The starting design was an antibody Fv modelled against a ParB/Sulfiredoxin domain-containing protein from Gammaproteobacteria. All structures and outcomes described here were computed, and none was measured in an experiment.

Target sequence: MYRLELINTDVIQVTEEHIQERVNWLEDKIKKEELWRVPLLLECNTFAIMDGHHRYEVAKRLGLKRVPAILLSYNSKNVQVTSWRNEFIINKDIVLEYISQKKMFPHKTTKHLITPYPKEIEIPLSFLY

Starting design: VH: QVQLVQSGAEVKKPGASVKVSCKASGYLSTKDYAHWVRQAPGQGLEWMGRIYLKLGLKKYAPRLQDRVTMTRDTSTSTVYMELSSLRSEDTAVYYCARYSDSPTDYWGQGTTVTVSS VL: DVVMTQSPLSLPVTLGQPASISCKSSQSLMYGGDLVELNWFQQRPGQSPRRLIYWGTNRASGVPDRFSGSGSGTDFTLKISRVEAEDVGVYYCMQDLDAPDTFGQGTRLEIK

Predicted complex (target, then binder):
């Protein structure tokens, strides 16, 4: 079981570009449901996003102070990284280099395989303001 | 209104090459892919590859990767697909498309390439 | 490669009646926990394809509300609640989660 934590939105580092229309769609869905269902996956030392870039943008738009997240390490056997777009060479060393240099990948570039995949949650938005 | 406008129909002999162009008639972000998709007569759609416009990075379908080359000219908002060593089975309509990274899709009008002896 | 399998491949329908097209993928199309990288395209005779549905369930701009998409994981459905004459054409599901992007075989919808 992964440990769910509430992480301050101000400490989270983006690593990948997002699609505005996808953020719009997610914002409407989350506001309508008034629930946060999918935790962000963050690197444990830097809080760099492994998964959840569009959800992070929604959190910023809504003014949330914190987001539900699971902290993970690239050194863990539970975490593998490859590429959705294999014309981009992606491995954990390259991702860690981008994190350290505060660089951004194009949208849908890093593919994080997390085993087992985290279960959905039901955190009311009111807890996150 | 943005349109993708492709070059005209081509008739080629086996062994030749064809280069099809596709120009955007308005602004579209270069932080996006252009795709090429072809359709043989009476057949379904076949993805040929894509090019990331800003960086020129390419991914080709494995079946075609030895014969296809995709390029772009960002100054003219134009992408190109070149297919070499043409065979009769390459007879098809070739489409350029933008359907990644946005709910809105754009398709060219198609370019008919006929390969016959 | 992700294999996309459509059924039926030929779909004769009476005007005004519903139509349903199935698409199955050889692997899950989930991205980011709750997004599905599954598209439905329509190709009318003599025309370029156009997108009807993106992210599994969302209608593209200008697409009538009689079209709906559903499903998740590996099993997806496109429904037309009442078929109209203009709906004649070939329908393709397509995944863009993992390259190469792959299409289903196509379903030819005809008015009988």
């Amino acid at each position: 079981m992964y440990r769910l934590e509430l992480i301050n939105t101000d400490v989270i580092q983006v690593t990948e570009e997002h699609i505005q229309e996808r953020v719009n769609w997610l914002e409407d869905k989350i506001k309508k449901e008034e629930l946060w269902r999918v935790p962000l996956l963050l690197e444990c030392n830097t809080f760099a996003i492994m998964d959840g870039h569009h959800r992070y943008e929604v959190a910023k738009r809504l003014g949330l102070k914190r987001v539900p997240a699971i902290l993970l390490s690239y050194n863990s056997k539970n975490v593998q990284v490859t590429s959705w777009r294999n014309e981009f060479i992606i491995n954990k060393d390259i991702v860690l280099e981008y994190i350290s240099q505060k660089k951004m990948f194009p949208h849908k570039t890093t593919k994080h395989l997390i085993t087992p995949y985290p279960k959905e949650i039901e955190i009311p938005l009111s807890f996150l303001y | 209104q943005v349109q993708l406008v492709q070059s005209g129909a081509e008739v080629k002999k086996p062994g030749a090459s064809v280069k099809v162009s596709c120009k955007a008639s308005g602004y579209l972000s270069t932080k996006d892919y252009a795709h090429w998709v072809r359709q043989a007569p009476g057949q379904g759609l076949e993805w040929m590859g894509r090019i990331y416009l800003k960086l020129g990075l390419k991914k080709y379908a494995p079946r075609l990767q030895d014969r296809v080359t995709m390029t772009r000219d960002t100054s003219t908002s134009t992408v190109y697909m070149e297919l070499s060593s043409l065979r009769s089975e390459d007879t098809a309509v070739y489409y350029c498309a933008r359907y990644s990274d946005s709910p809105t899709d754009y398709w060219g009008q198609g370019t008919t390439v006929t390969v016959s002896s | 490669d992700v294999v996309m399998t459509q059924s039926p491949l030929s779909l004769p329908v009476t005007l005004g009646q519903p139509a349903s097209i199935s698409c199955k993928s050889s692997q899950s199309l989930m991205y980011g926990g709750d997004l599905v990288e599954l598209n439905w395209f329509q190709q009318r005779p003599g025309q370029s394809p156009r997108r009807l549905i993106y992210w599994g369930t969302n209608r593209a701009s200008g697409v009538p509300d009689r079209f709906s998409g559903s499903g998740s994981g590996t099993d997806f459905t496109l429904k037309i609640s009442r078929v109209e004459a203009e709906d004649v054409g070939v329908y393709y599901c397509m995944q863009d989660l993992d390259a190469p992007d792959t299409f289903g075989q196509g379903t030819r919808l005809e008015i009988k």

Binder residues carry H: for the heavy chain or L: for the light chain and are numbered sequentially along each, while residues without a prefix belong to the target.

The light chain lay against a target helix bearing Glu21, Arg22 and Trp25, which it met through L:Leu35, L:Trp55 and L:Asn58. L:Tyr31 rested on Trp84 and Lys108. Around these contacts were salt bridges from L:Asp34 to Arg55, from L:Glu37 to Arg22 and Lys108, and from L:Asp98 to Lys111. The heavy chain covered the target loop from Arg85 to Phe88, and its CDR-H3 reached Ile19, Glu21 and His107. This design served as the first running best.

Given L:Trp55 to Ser in CDR-L2, the variant was expected to equal the running best in binding the target. The indole had lain against Glu21, Arg22 and Trp25, whereas serine only hydrogen-bonded to Arg22. Meanwhile H:Asp101 left Arg85 and His107 for a salt bridge with Arg22. The new polar contacts may have offset the lost packing, and the mutation was not kept.

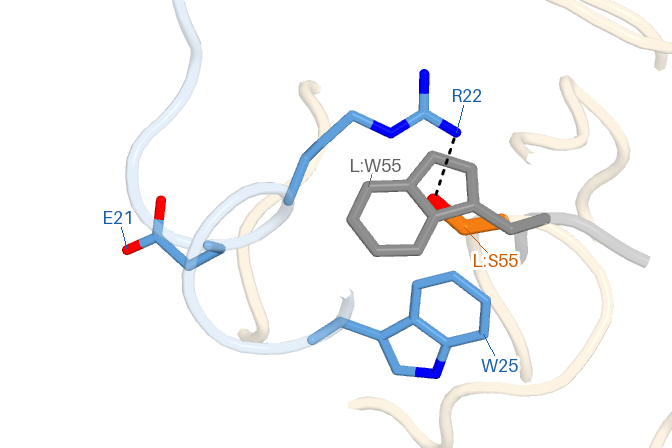
L:Trp55 to Ser, with the old side chain in gray, the new one in orange and target residues Glu21, Arg22 and Trp25 in blue. In every panel, a dashed line is a polar contact in that particular model; some don't hold up in repeat predictions, and the text doesn't count them.

After L:Leu35 to Phe in CDR-L1, predicted binding improved greatly. Leucine had touched Arg22 and Trp25, and phenylalanine retained both while extending to His54. A larger, flat ring probably fitted better among these aromatic and arginine side chains. Although H:Lys59 lost its hydrogen bond to Asn86, this variant became the running best.

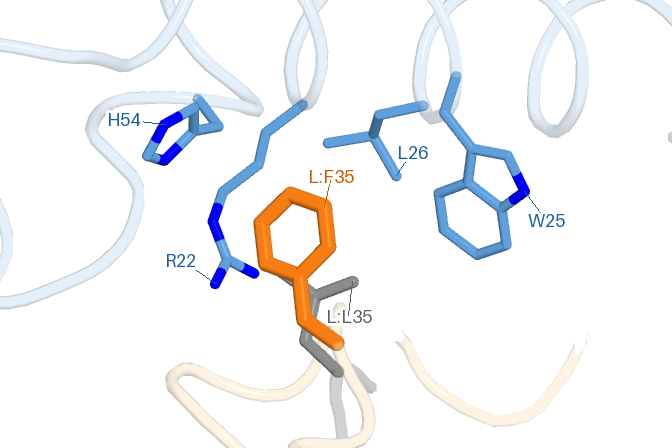
L:Leu35 to Phe beside target residues Arg22, Trp25, Leu26 and His54.

The binder with L:Asp34 to Pro in CDR-L1 was predicted to underperform the running best. Aspartate had leaned on Leu26 and Arg55 and formed a salt bridge with the latter, while proline touched only Trp25. Giving up the charge pair was the likely cost, although proline may also have constrained the loop. The aspartate stayed.

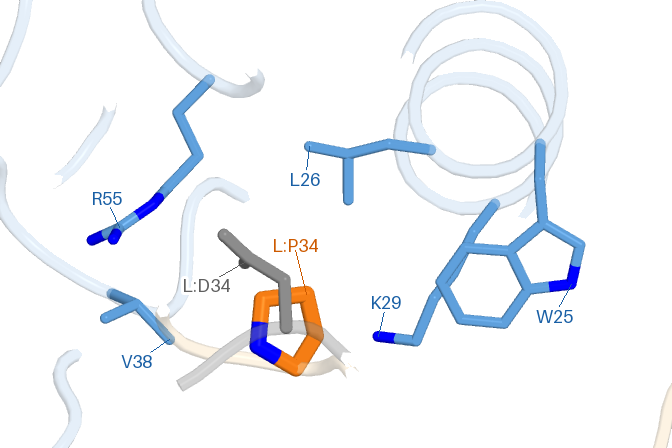
L:Asp34 to Pro, with target residues including Trp25, Leu26 and Arg55.

With L:Tyr31 to Trp, also in CDR-L1, the variant was expected to bind about as well as the running best. Tryptophan preserved the tyrosine's contacts with Arg22, Trp84 and Lys108 and added His54. Either aromatic ring apparently served in this setting, and since the extra reach brought no clear gain, tyrosine was retained.

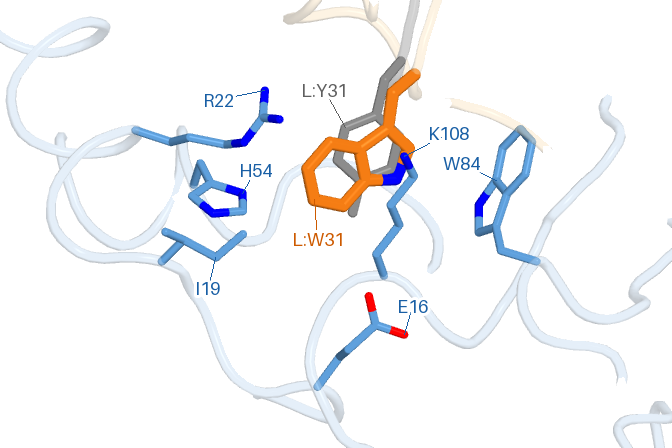
L:Tyr31 to Trp among target residues Arg22, His54, Trp84 and Lys108.

Modelled binding deteriorated sharply after L:Tyr31 to Glu. Where the ring had rested on Arg22, Trp84 and Lys108, glutamate found no lasting contact, despite the positive charges there. The heavy chain was affected too, as H:Asp101 parted from His107 and H:Tyr33 lost its hydrogen bond to Glu87. The site seemed to need a broad surface more than an opposite charge, and the variant was discarded.

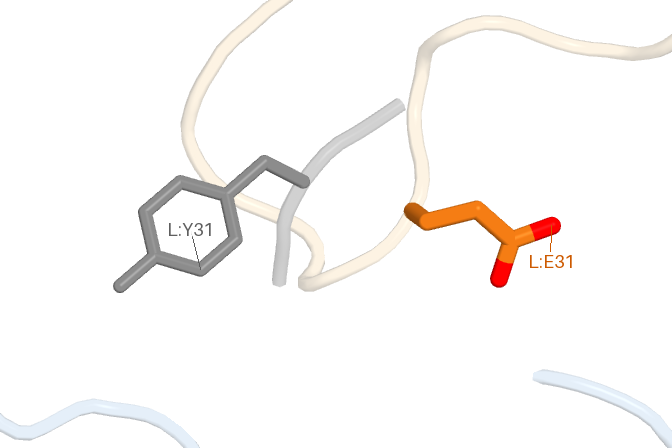
L:Tyr31 to Glu, with the earlier binder superimposed on the new pose and no target residue near enough to draw.

The binder carrying L:Gly32 to Lys in CDR-L1 was predicted to bind less well than the running best. The backbone hydrogen bond to Arg55 survived, and the new side chain lay against Asp51 and formed a salt bridge with Glu16. These apparently favorable contacts did not explain the result, and the lysine was not carried forward.

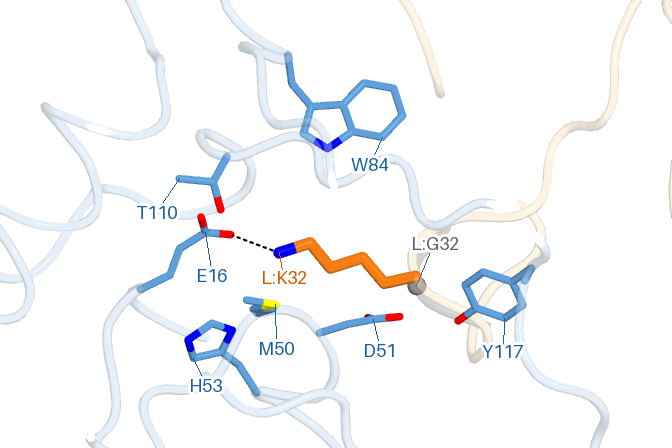
L:Gly32 to Lys, with target residues including Glu16, Asp51 and His53.

Given H:Leu57 to Val in CDR-H2, the variant was expected to be on a par with the running best. Leucine had touched Glu87, and valine touched both Glu87 and Phe88. H:Arg50 and H:Lys59 gained contacts with the same target loop, but L:Asp98 lost its hold on Trp84 and Lys111. Gains on one chain may have cancelled losses on the other, and leucine remained.

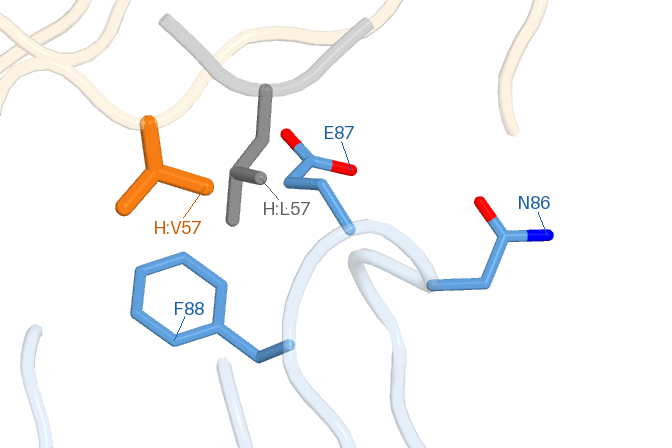
H:Leu57 to Val next to target residues Asn86, Glu87 and Phe88.

Computed binding improved after L:Gly32 to Glu. Glycine had offered only a backbone hydrogen bond to Arg55. Glutamate settled against Gly52 and His53 and hydrogen-bonded to the backbone of His53 and His54, as well as to the His54 side chain. These histidines begin a helix, where exposed backbone amides often welcome a carboxylate. That could explain why glutamate suited the site and lysine did not, even with the negative Asp51 close by. H:Tyr33 lost its hydrogen bond to Glu87, but the variant became the running best, now carrying L:Glu32 and L:Phe35.

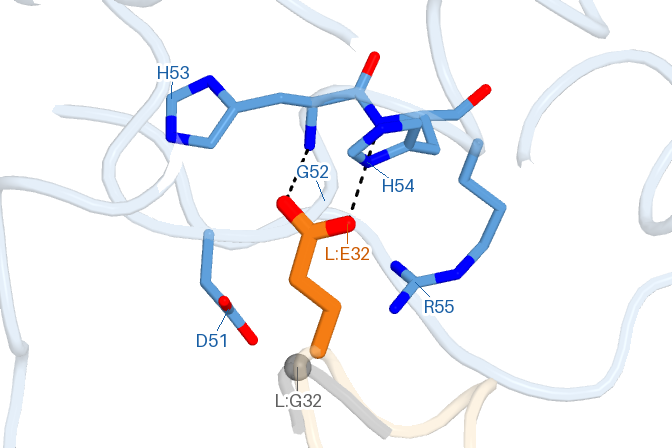
L:Gly32 to Glu alongside the target stretch from Asp51 to Arg55.

The binder with L:Phe35 to Gln was predicted to trail the running best by a wide margin. Phenylalanine had by now been touching Arg22, Trp25, Leu26 and His54. Glutamine kept Arg22 and Trp25 and hydrogen-bonded to the arginine, but let go of Leu26 and His54, while L:Glu32 lost its packing against Gly52 and His53. As with the original leucine, failing to span this patch appeared costly, so phenylalanine stayed.

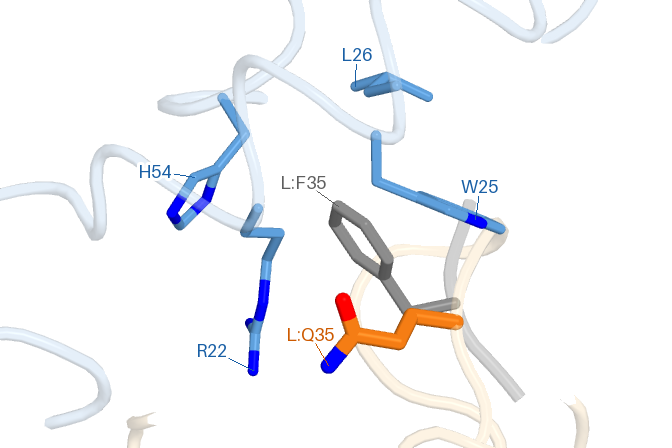
L:Phe35 to Gln facing target residues Arg22, Trp25, Leu26 and His54.

Given L:Trp55 to Leu, the variant was expected to fall short of the running best in binding the target. Tryptophan had covered Arg22 and Trp25, but leucine reached only Arg22, and H:Asp101, L:Tyr31 and L:Glu32 also gave up contacts. Size alone was an unlikely explanation, because serine had been tolerated in the starting design. Leucine perhaps surrendered packing without any polar bond in return, and it was rejected.

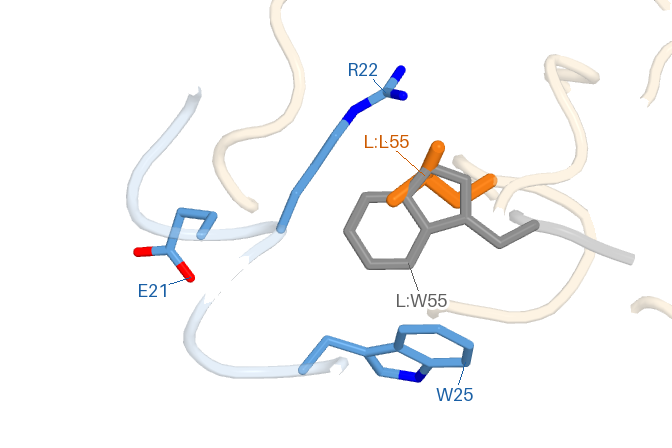
L:Trp55 to Leu beside target residues Glu21, Arg22 and Trp25.

When L:Tyr31 to Trp was tried with L:Glu32 in place, predicted binding deteriorated. Tyrosine had contacted Arg22 and Lys108, and tryptophan added His54 and Trp84. However, L:Glu32 no longer rested on His53, nor L:Phe35 on Leu26. Since the same mutation had been neutral beside glycine, the indole may have competed with the glutamate for room near His54. Tyrosine was kept, and the comparison showed how a mutation's effect can depend on its neighbors.

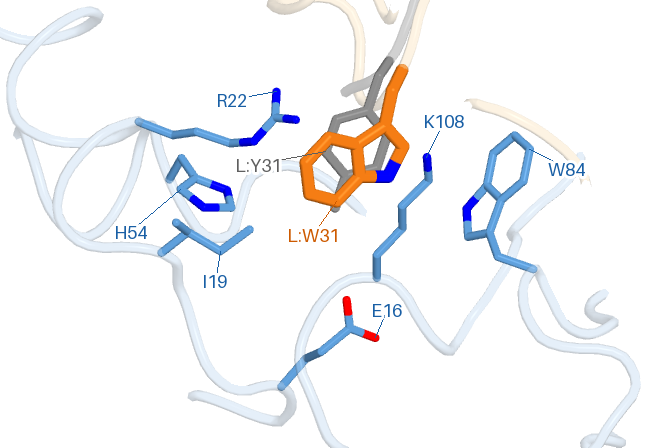
L:Tyr31 to Trp in the design carrying L:Glu32, with target residues including Arg22, His54, Trp84 and Lys108.

The binder with L:Asn58 to Thr in CDR-L2 matched the running best in predicted binding. Asparagine had lain against Trp25, and threonine hydrogen-bonded to it instead. Each small polar side chain seemed to engage the target's indole about equally well, and the mutation was not adopted.

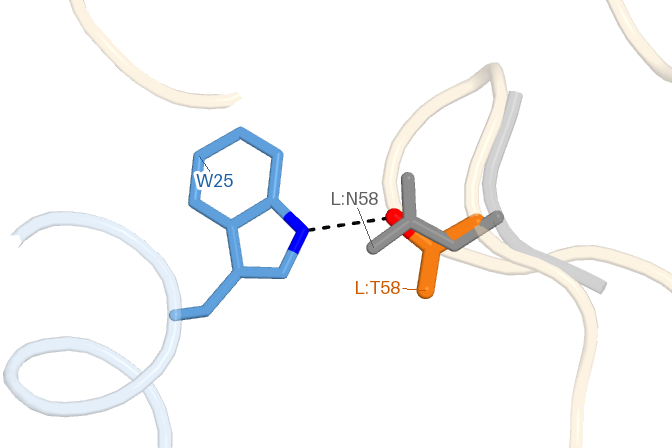
L:Asn58 to Thr next to target residue Trp25.

With H:Tyr52 to Arg in CDR-H2, the variant was expected to bind much as the running best did. Tyrosine had rested against His107, whereas arginine only grazed Pro106, and L:Tyr31 picked up a contact with His107. Either that made up the difference or the heavy-chain ring had contributed little. The running best was unchanged.

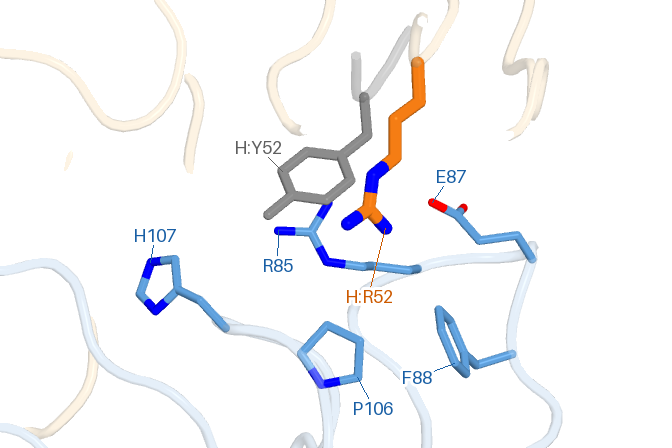
H:Tyr52 to Arg among target residues Arg85, Glu87, Phe88, Pro106 and His107.

Predicted binding fell steeply after L:Tyr31 to Gln. Glutamine held on to Lys108 but lost Arg22, and the adjacent L:Glu32 lost its packing against Gly52 and His53 along with its bond to the His53 backbone. Together with the glutamate variant at this position, this suggested that an aromatic ring both covered the target and helped seat nearby binder residues. Tyrosine again remained.

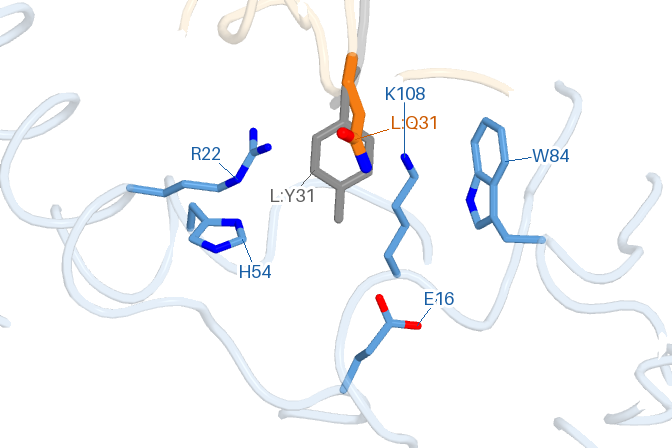
L:Tyr31 to Gln, with target residues including Arg22, Trp84 and Lys108.

The binder with L:Glu37 to Asp in CDR-L1 was predicted to match the running best. Glutamate had formed a salt bridge with Arg22, and the shorter aspartate paired with both Arg22 and Lys108. With the negative charge preserved, side-chain length appeared to matter little, and glutamate was left in place.

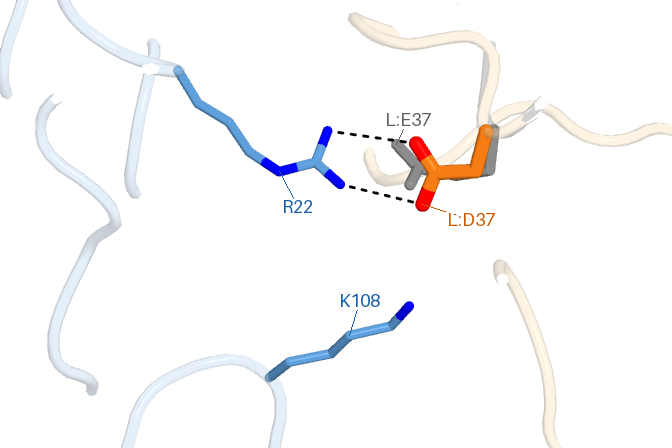
L:Glu37 to Asp near target residues Arg22 and Lys108.

Given H:Leu57 to Tyr, the variant was expected to equal the running best in binding. Both side chains lay against Glu87 and Phe88, so the ring found no new partner. Leucine, valine and tyrosine had now behaved alike, suggesting a position tolerant of different sizes. Leucine was retained.

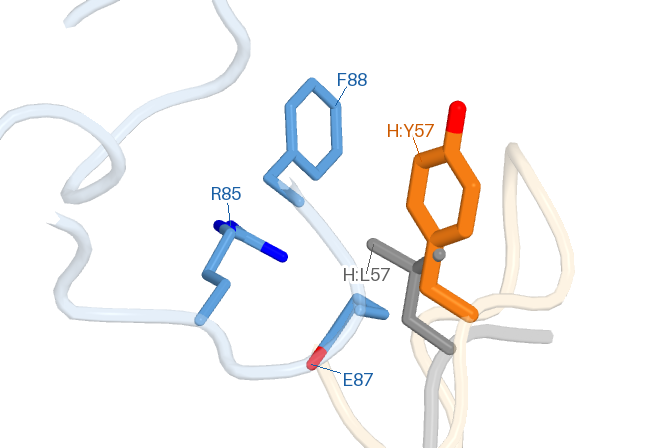
H:Leu57 to Tyr beside target residues Arg85, Glu87 and Phe88.

After H:Asp101 to Phe in CDR-H3, modelled binding improved. Aspartate had touched Ile19 and His107 and hydrogen-bonded to the histidine, but no longer showed its initial salt bridge with Arg85. Phenylalanine kept both neighbors without that hydrogen bond, and H:Tyr33 regained its bond to Glu87. A nonpolar ring probably suited the isoleucine and histidine better than an unpaired charge, which is costly to remove from water. This variant became the running best.

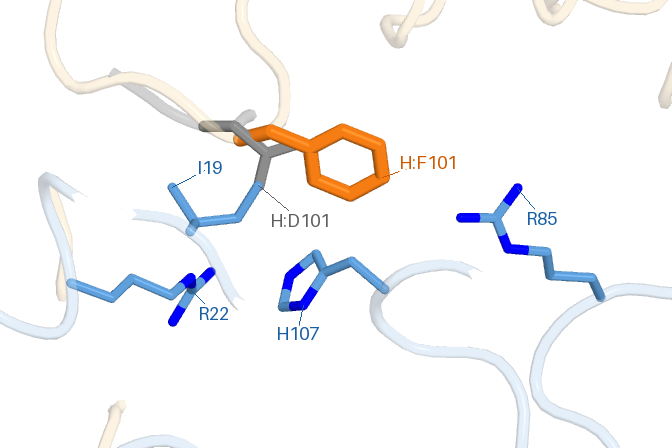
H:Asp101 to Phe among target residues Ile19, Arg22, Arg85 and His107.

The best design overall combined L:Leu35 to Phe, L:Gly32 to Glu and H:Asp101 to Phe. It was predicted to bind far better than the starting design, and its interface was modelled with confidence.

Final design: VH: QVQLVQSGAEVKKPGASVKVSCKASGYLSTKDYAHWVRQAPGQGLEWMGRIYLKLGLKKYAPRLQDRVTMTRDTSTSTVYMELSSLRSEDTAVYYCARYSFSPTDYWGQGTTVTVSS VL: DVVMTQSPLSLPVTLGQPASISCKSSQSLMYEGDFVELNWFQQRPGQSPRRLIYWGTNRASGVPDRFSGSGSGTDFTLKISRVEAEDVGVYYCMQDLDAPDTFGQGTRLEIK

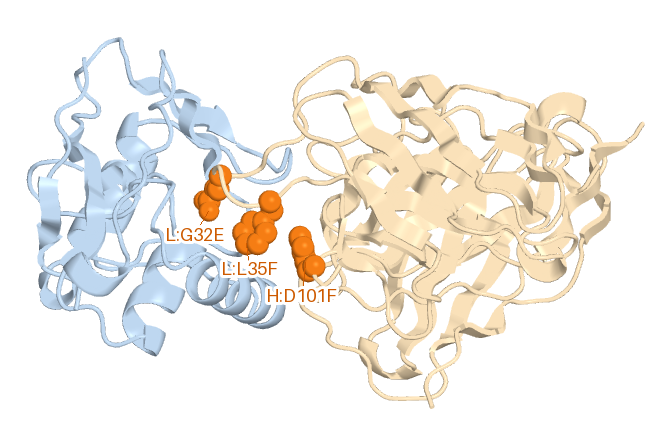
The whole final complex, with the target in pale blue, the binder in pale orange and the side chains that differ from the start as orange spheres.

For this target, the predictions favored above all a well-fitted CDR-L1, with phenylalanine at L:35 spanning Arg22, Trp25, Leu26 and His54, and tyrosine at L:31 against Arg22 and Lys108. Between them, they favored aspartate at L:34 to pair with Arg55 and glutamate at L:32. The reason for that glutamate remained uncertain, since in the final model it lay against Asp51 and bonded to Arg55 through its backbone, without the earlier bonds to the histidines. Beyond this loop, the predictions preferred phenylalanine to aspartate at H:101, against Ile19 and His107, and tryptophan to leucine at L:55, although serine had been tolerated there at the start.

Either acid served at L:37, and the mutations tried at L:58, H:52 and H:57 made little predicted difference. The changes to avoid most were glutamine or glutamate in place of the ring at L:31 and glutamine at L:35, followed by proline at L:34, lysine at L:32 and tryptophan at L:31 beside L:Glu32. Overall, the predictions favored aromatic rings sized to their sites with acidic side chains around them, and an added salt bridge or hydrogen bond did not by itself ensure a gain.